The target was a DUF2147 domain-containing protein: MMTIFRKTILGVAAIAMTGMGASTAAFADNADEVLGTWLRPNFGWHIEFAMCKDDPSKMCGEVISGEGTDKTTGGPVVGVKMLFNMHKSDDGSKWIGKMYDPKGGGTYYGKVKLLEDGRTKMSGCMMKVACKSEKWTRVVAD

The starting antibody Fv, numbered sequentially along each chain, was: VH: QVQLVQSGAEVKKPGASVKVSCKAFGYDITHSAIHWVRQAPGQGLEWVGWIVFFFGSTNYAQKFQGRVTMTRDTSISTAYMELSRLRSDDTAVYYCARTIFVINGMDIWGQGTMVTVSS VL: DIQMTQSPSSVSASVGDRVTIACRASESVDNDLNWYQQRPGKAPQLLIYAASTLHSGVPSRFSGSGSGTDFTLTINSLQPEDFATYYCQQTWRPPFTFGGGTKLEIK

Predicted complex (target, then binder):
Amino acid sequence: MMTIFRKTILGVAAIAMTGMGASTAAFADNADEVLGTWLRPNFGWHIEFAMCKDDPSKMCGEVISGEGTDKTTGGPVVGVKMLFNMHKSDDGSKWIGKMYDPKGGGTYYGKVKLLEDGRTKMSGCMMKVACKSEKWTRVVAD
Amino acid sequence: QVQLVQSGAEVKKPGASVKVSCKAFGYDITHSAIHWVRQAPGQGLEWVGWIVFFFGSTNYAQKFQGRVTMTRDTSISTAYMELSRLRSDDTAVYYCARTIFVINGMDIWGQGTMVTVSS
Amino acid sequence: DIQMTQSPSSVSASVGDRVTIACRASESVDNDLNWYQQRPGKAPQLLIYAASTLHSGVPSRFSGSGSGTDFTLTINSLQPEDFATYYCQQTWRPPFTFGGGTKLEIK
């Protein structure tokens, strides 16, 4: 499990190894590399990033494990959708869309970007311009 | 009932300061921003600035830089605007208004606070 | 700062008329353009956000269109309660500037 992700995360070859024709045709589009499971370290939650079931061109995110309650419903945080129909930015470097934080119950303009160190930068913004960010670490399935 | 309720009218002398409060009811103010917008008698709307409650960050229109301070007290769901070194052309109704993520606009407004600056 | 120019500054119309109000931004604001209605002595109320999305509870006779720099508010079949002042506002970047307003008067 770790070995498969490390090959993918070591990534200079991942685009070339997985996308034989596609990687030679364009500048690296690393937005798709955020798919998978991520740890929100401050709360111990695992969040799965996947293409949306109702629109496979968009990315969605859902809490799949962790303790705590959703501030909006009072129910368990597991199963709560955090990312809604995210679309790629014009330059292909990040995902942009609606983001819900069940800890505080707030909804934000969200940006999701893969960092060079392999973490994701999760940004929630008010009016697209006033942002606060967290960095999440990839969870390797075992 | 989502509502913003502002403090009452103020009469001030030139050179004084005024502090207007804006209290939120019926929603969690921490996931919103509060704008301050003023309107001089017979004039249009002028954006003064905003405070984003979650971050505590502010942004002010350039003409108010150095004279305005916007603050918050999350424990009582209240935003404040303080304007110093008042001039007669600061006479206006001062509104607070909220913004939440999904609506990229000011969907709930306070009732307004008249600030009159006269010698 | 992004300057917002509204036209006309005032218009006289009758109940049942169709009125169009224009708003121009000094640079592109994409679709981050809002419309507000202000009745005399009252706070403004949000009508339209994101250029064309009707806010909850706003009658369907109001509509917005445009993107980039040129935007339009249209009121079909004016009602007595529509005689008010209308403002556009960009929310692309701070300061979130307003247009100068359009006063809609009964004729």
């Amino acid at each position: 499990m770790m070995t498969i992700f490390r090959k993918t995360i070591l990534g200079v070859a991942a685009i070339a190894m997985t996308g034989m024709g596609a990687s030679t045709a364009a500048f690296a589009d690393n937005a798709d590399e955020v798919l998978g499971t991520w740890l929100r370290p401050n709360f111990g939650w695992h969040i799965e990033f996947a293409m949306c079931k109702d629109d496979p061109s968009k990315m969605c995110g859902e809490v799949i494990s962790g303790e705590g309650t959703d501030k909006t419903t009072g129910g368990p945080v597991v199963g709560v959708k955090m990312l809604f129909n995210m679309h790629k930015s014009d330059d292909g470097s990040k995902w942009i869309g609606k983001m819900y934080d069940p800890k505080g119950g707030g909804t934000y303009y969200g940006k999701v970007k893969l960092l060079e160190d392999g973490r994701t930068k999760m940004s929630g913004c008010m009016m697209k311009v006033a942002c606060k960010s967290e960095k999440w670490t990839r969870v390797v399935a075992d | 009932q989502v509502q913003l309720v502002q403090s009452g009218a103020e009469v001030k002398k030139p050179g004084a300061s005024v502090k207007v409060s804006c209290k939120a009811f019926g929603y969690d103010i921490t996931h919103s921003a509060i704008h301050w917008v003023r309107q001089a008698p017979g004039q249009g709307l002028e954006w003064v600035g905003w405070i984003v409650f979650f971050f505590g960050s502010t942004n002010y229109a350039q003409k108010f830089q150095g004279r305005v301070t916007m603050t918050r007290d999350t424990s009582i769901s209240t935003a404040y605007m303080e304007l110093s070194r008042l001039r007669s052309d600061d006479t206006a109704v001062y509104y607070c208004a909220r913004t939440i993520f999904v609506i990229n606009g000011m969907d709930i407004w306070g009732q307004g606070t008249m600030v009159t600056v006269s010698s | 700062d992004i300057q917002m120019t509204q036209s006309p500054s005032s218009v006289s119309a009758s109940v049942g008329d169709r009125v169009t109000i224009a708003c121009r931004a000094s640079e592109s604001v994409d679709n981050d353009l809002n419309w507000y209605q202000q009745r005399p002595g009252k706070a403004p109320q949000l009508l339209i956000y994101a250029a064309s999305t009707l806010h909850s509870g706003v009658p369907s006779r109001f509509s917005g269109s445009g993107s980039g720099t040129d935007f339009t508010l249209t009121i079909n079949s004016l009602q007595p309660e529509d005689f008010a002042t209308y403002y556009c506002q960009q929310t692309w970047r701070p300061p979130f500037t307003f247009g100068g307003g359009t006063k809609l008067e009964i004729k």

No experiments stand behind the structures or binding outcomes here; all are computed predictions.

## Round 1: heavy A33V and I100V

With heavy A33V and I100V made together, predicted recognition of the target improved. Heavy A33 had only grazed target M126, whereas valine packed against both M126 and M127. Heavy I100 had also grazed M126, and its replacement made no lasting contact. Elsewhere, heavy W50 lost target M126 and heavy F55 lost target A130.

Better hydrophobic packing at heavy position 33 is a plausible explanation, but neither mutation was tested alone. The double mutant became the incumbent.

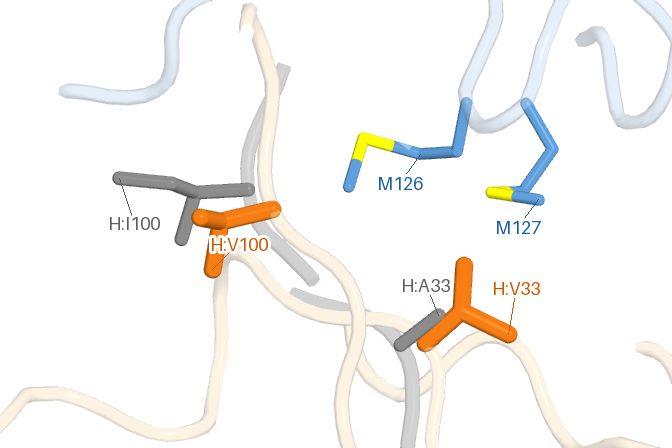
Heavy A33V and I100V near target M126 and M127, with old side chains in gray, new ones in orange and target residues in blue. Here and below, any dashes link polar atoms that lie close in one sampled model; the discussion ignores those that don't recur across predictions.

## Round 2: heavy F101A

Predicted affinity for the heavy F101A variant went down sharply. In the incumbent, this CDR-H3 ring lay against target K98, T107, Y108 and Y109, all strand residues. The variant could not be placed reliably on the target, but a methyl group presumably could not cover that much surface. F101 stayed.

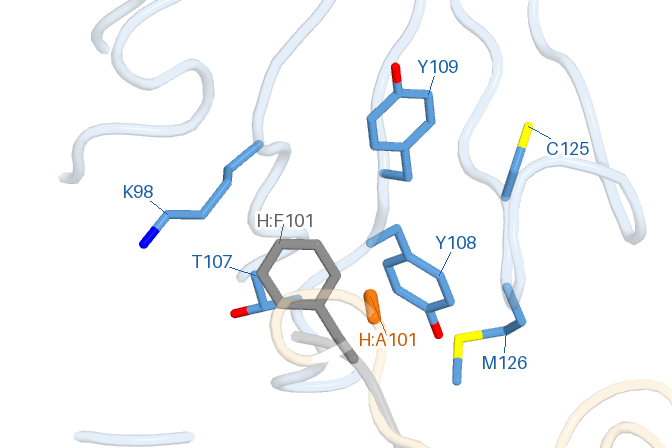
Heavy F101A with target K98, T107, Y108, Y109, C125 and M126.

## Round 3: light T91Y

Against the incumbent, the light T91Y variant lost heavily on predicted affinity. The small CDR-L3 threonine had packed against target M127, a side chain surrounded by residues from both antibody chains. No dependable binding geometry emerged for tyrosine, whose ring may have been too bulky for that space. The mutation was dropped.

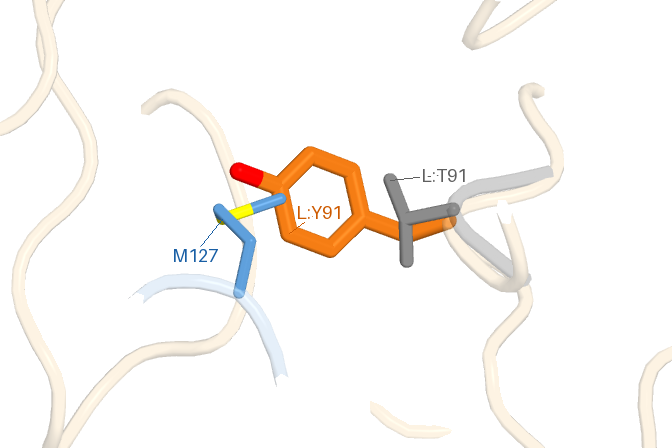
Light T91Y beside target M127, with the variant laid onto the earlier design's pose.

## Round 4: heavy T99Y

Heavy T99Y was examined next, and it greatly diminished modelled binding. Heavy T99, in CDR-H3, also rested against target M127. The variant's position was too uncertain to read contacts from, although crowding around the same methionine would fit the result. Threonine was kept.

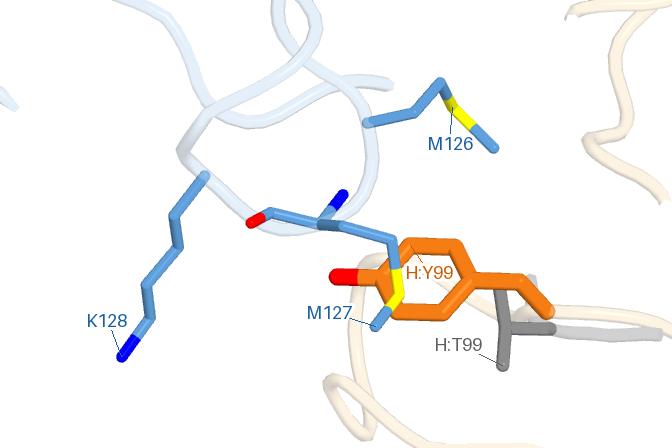
Heavy T99Y overlaid on the earlier design's pose, near target M126, M127 and K128.

## Round 5: heavy N104S and light V29I

With heavy N104S and light V29I included, the binder was predicted to underperform the incumbent. Heavy N104 had contacted target M127, while light V29, in CDR-L1, had no consistent contact. The shorter serine may have given up useful packing, but the variant yielded no trustworthy complex, and an indirect effect of the isoleucine could not be excluded. Neither was retained.

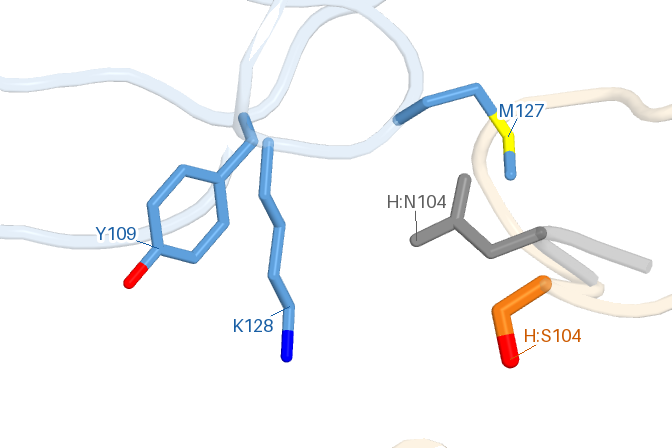
Heavy N104S with target Y109, M127 and K128.

## Round 6: light W92R

The effect of light W92R on computed binding was positive. Tryptophan and arginine alike only brushed target V129 from this CDR-L3 position, while heavy F55 picked up packing against target Y108. The local contacts did not explain the gain. The mutation joined the incumbent.

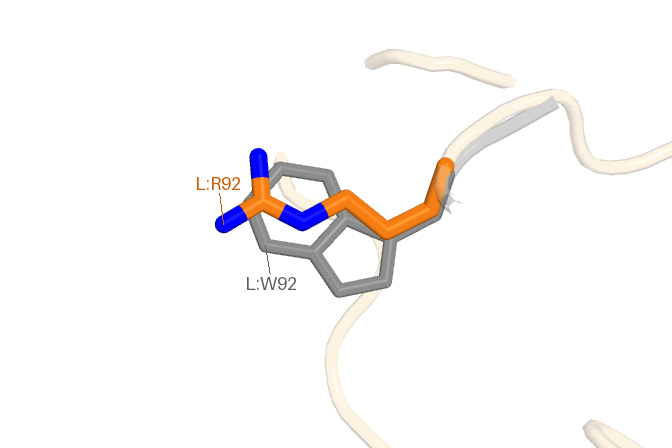
Light W92R, with no target residue close enough to draw.

## Round 7: light T91E

When light T91E was made, predicted recognition deteriorated severely. Threonine had sat against target M127, and the glutamate variant did not settle into a credible pose. Burying a charge beside methionine is probably costly, and since tyrosine also fared badly, limited room may have been the shared problem. The incumbent stood.

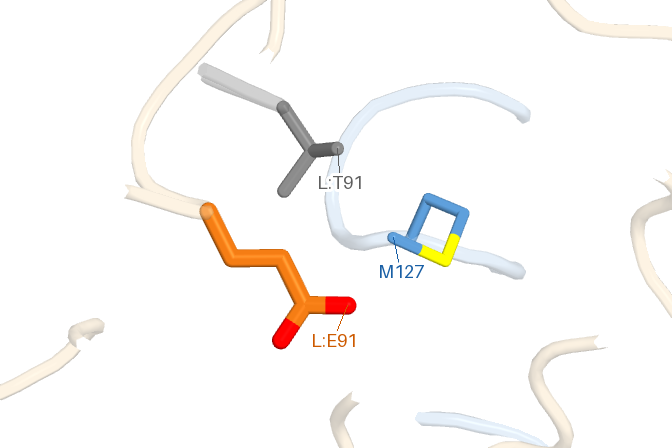
Light T91E beside target M127.

## Round 8: heavy V102D

Predicted affinity for the heavy V102D variant went up. Both versions of this CDR-H3 residue packed against target Y109 and hydrogen-bonded to it through their own backbone. Such a bond needs no particular side chain, and the unchanged contacts left the improvement unexplained. Aspartate was carried forward.

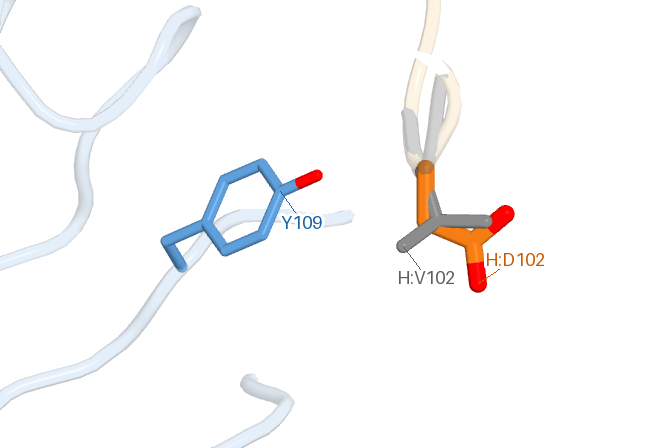
Heavy V102D next to target Y109.

## Round 9: heavy F101Y

Against the incumbent, the heavy F101Y variant roughly tied on predicted affinity. Tyrosine covered target K98, T107, Y108 and Y109 just as phenylalanine had. This suggested that the aromatic ring did the work, with the hydroxyl tolerated but adding little. The incumbent kept phenylalanine.

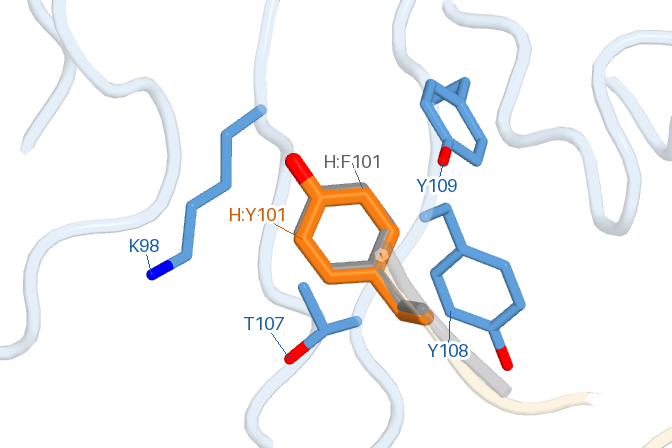
Heavy F101Y with target K98, T107, Y108 and Y109.

## Round 10: heavy F55S and F101E

Here heavy F55S and F101E were examined together, and modelled binding was much diminished. Heavy F55, in CDR-H2, had packed against target Y108 and K132, whereas serine held no stable contact. Heavy E101 still reached target T107, Y108 and Y109 but no longer K98, despite their opposite charges.

Heavy D102 and N104 both lost their hydrogen bonds to target Y109, and N104 lost its packing there too, although heavy F54 gained contact with target Y108. Removing two rings probably loosened the fit along the strands, but the cost could not be divided between them. Both mutations were discarded.

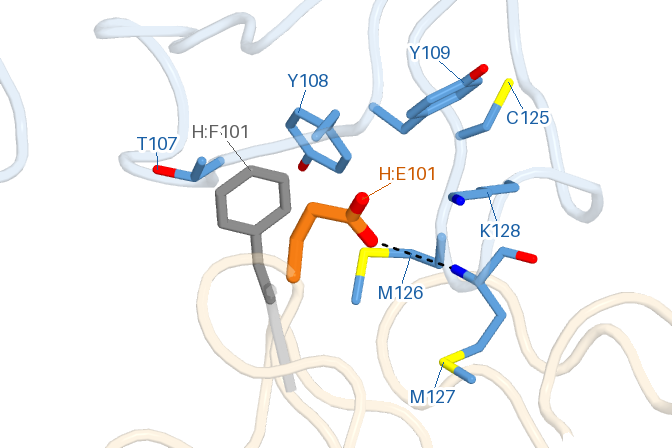
Heavy F101E with target T107 to Y109 and C125 to K128.

## Round 11: light R92D

With light R92D included, the binder was expected to fall far short of the incumbent. Arginine's glancing contact with target V129 disappeared, which seemed too little to explain so large a drop. Charge or loop conformation may have mattered, but no salt bridge supported a specific role for arginine. R92 remained.

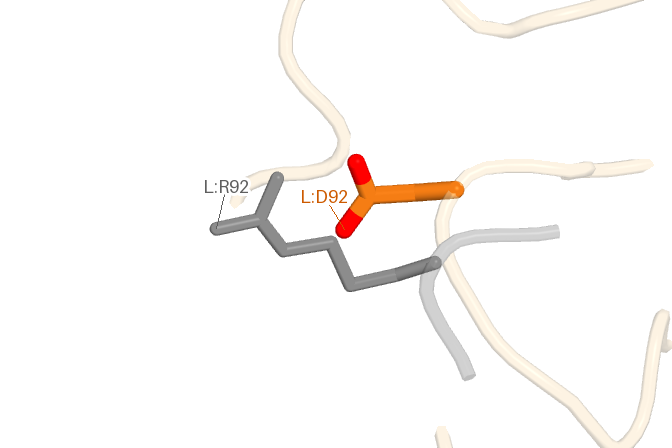
Light R92D, with no target residue within drawing distance.

## Round 12: heavy W50L

The effect of heavy W50L on predicted binding was strongly negative. The CDR-H2 tryptophan had spanned target M127, V129 and A130, while leucine reached only M127. Target Y109 also lost its hydrogen bond with the heavy D102 backbone and its packing with heavy N104. Heavy V52 gained contact with target M126, and light R92 came close to the like-charged target K128.

The broad indole may therefore have helped orient the Fv as well as covering a hydrophobic patch. Tryptophan stayed.

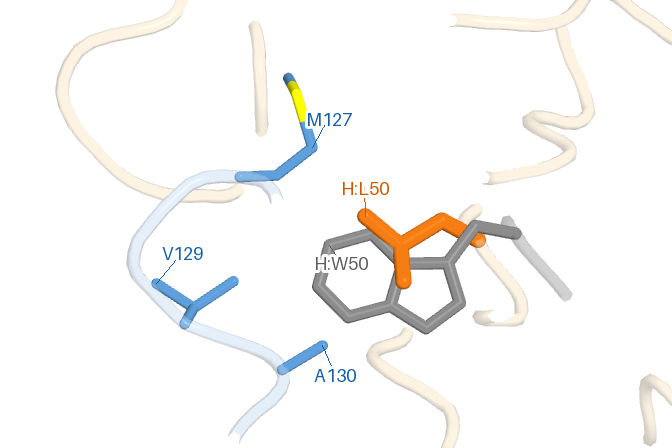
Heavy W50L with target M127, V129 and A130.

## Round 13: heavy F55W

Once heavy F55W was made, predicted recognition improved. Tryptophan kept phenylalanine's contacts with target Y108 and K132 and added M126, A130 and C131. The larger ring system apparently bridged more of this largely nonpolar strand surface. This variant became the incumbent.

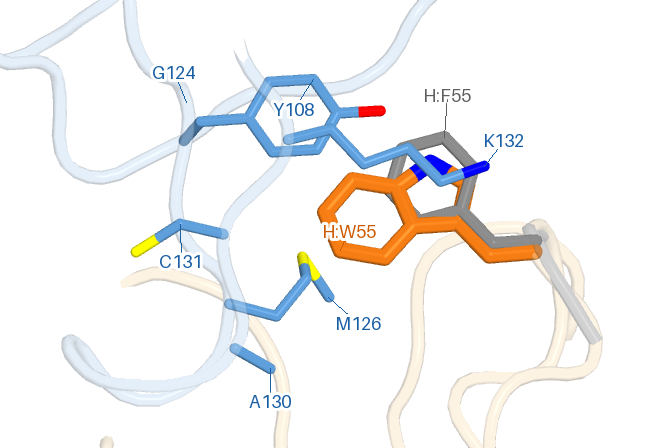
Heavy F55W among target Y108, G124, M126, A130, C131 and K132.

## Round 14: heavy H31L and F54Q

Predicted affinity for the variant carrying heavy H31L and F54Q went down. Heavy H31, in CDR-H1, had hydrogen-bonded to the backbone of target G104 and packed against G105 and G106. Leucine, whose side chain cannot form that bond, only skimmed target G105, G106 and M126. In CDR-H2, heavy F54Q traded packing on target G104 for a hydrogen bond to Y108.

A poorer hold on the glycine stretch was a likely cause, though either mutation could have been responsible. Neither was adopted.

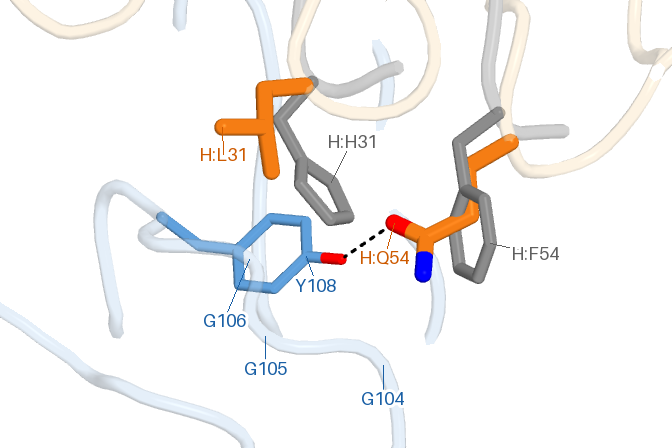
Heavy H31L and F54Q with target G104, G105, G106 and Y108.

## The best design and what the predictions favored

The round 13 incumbent ranked best overall, with predicted binding far better than the start. It carried heavy A33V, F55W, I100V and V102D, plus light W92R.

Its sequence was: VH: QVQLVQSGAEVKKPGASVKVSCKAFGYDITHSVIHWVRQAPGQGLEWVGWIVFFWGSTNYAQKFQGRVTMTRDTSISTAYMELSRLRSDDTAVYYCARTVFDINGMDIWGQGTMVTVSS VL: DIQMTQSPSSVSASVGDRVTIACRASESVDNDLNWYQQRPGKAPQLLIYAASTLHSGVPSRFSGSGSGTDFTLTINSLQPEDFATYYCQQTRRPPFTFGGGTKLEIK

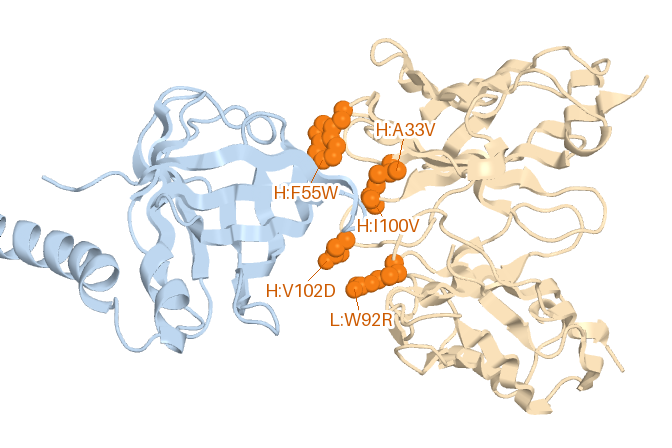
The final complex, with the target in pale blue, the binder in pale orange and side chains differing from the start as orange spheres.

The predictions favored a snug enclosure for target M127, formed by heavy V33, H35, W50, T99 and N104 with light T91 and F96. Around it they favored broad aromatics: tryptophan at heavy 50 and 55, and phenylalanine or tyrosine at heavy 101 against target K98 and T107 to Y109.

The best model also had hydrogen bonds from heavy H31 to the target G104 backbone and from heavy N104 and the D102 backbone to target Y109, plus a salt bridge, never varied, between light D32 and target K128. Aspartate at heavy 102 and arginine at light 92 were preferred for reasons the contacts did not reveal.

The predictions argued against bulk at heavy 99 or light 91, acidic residues at light 91 or 92, and shrinking the aromatics that covered the target's strands.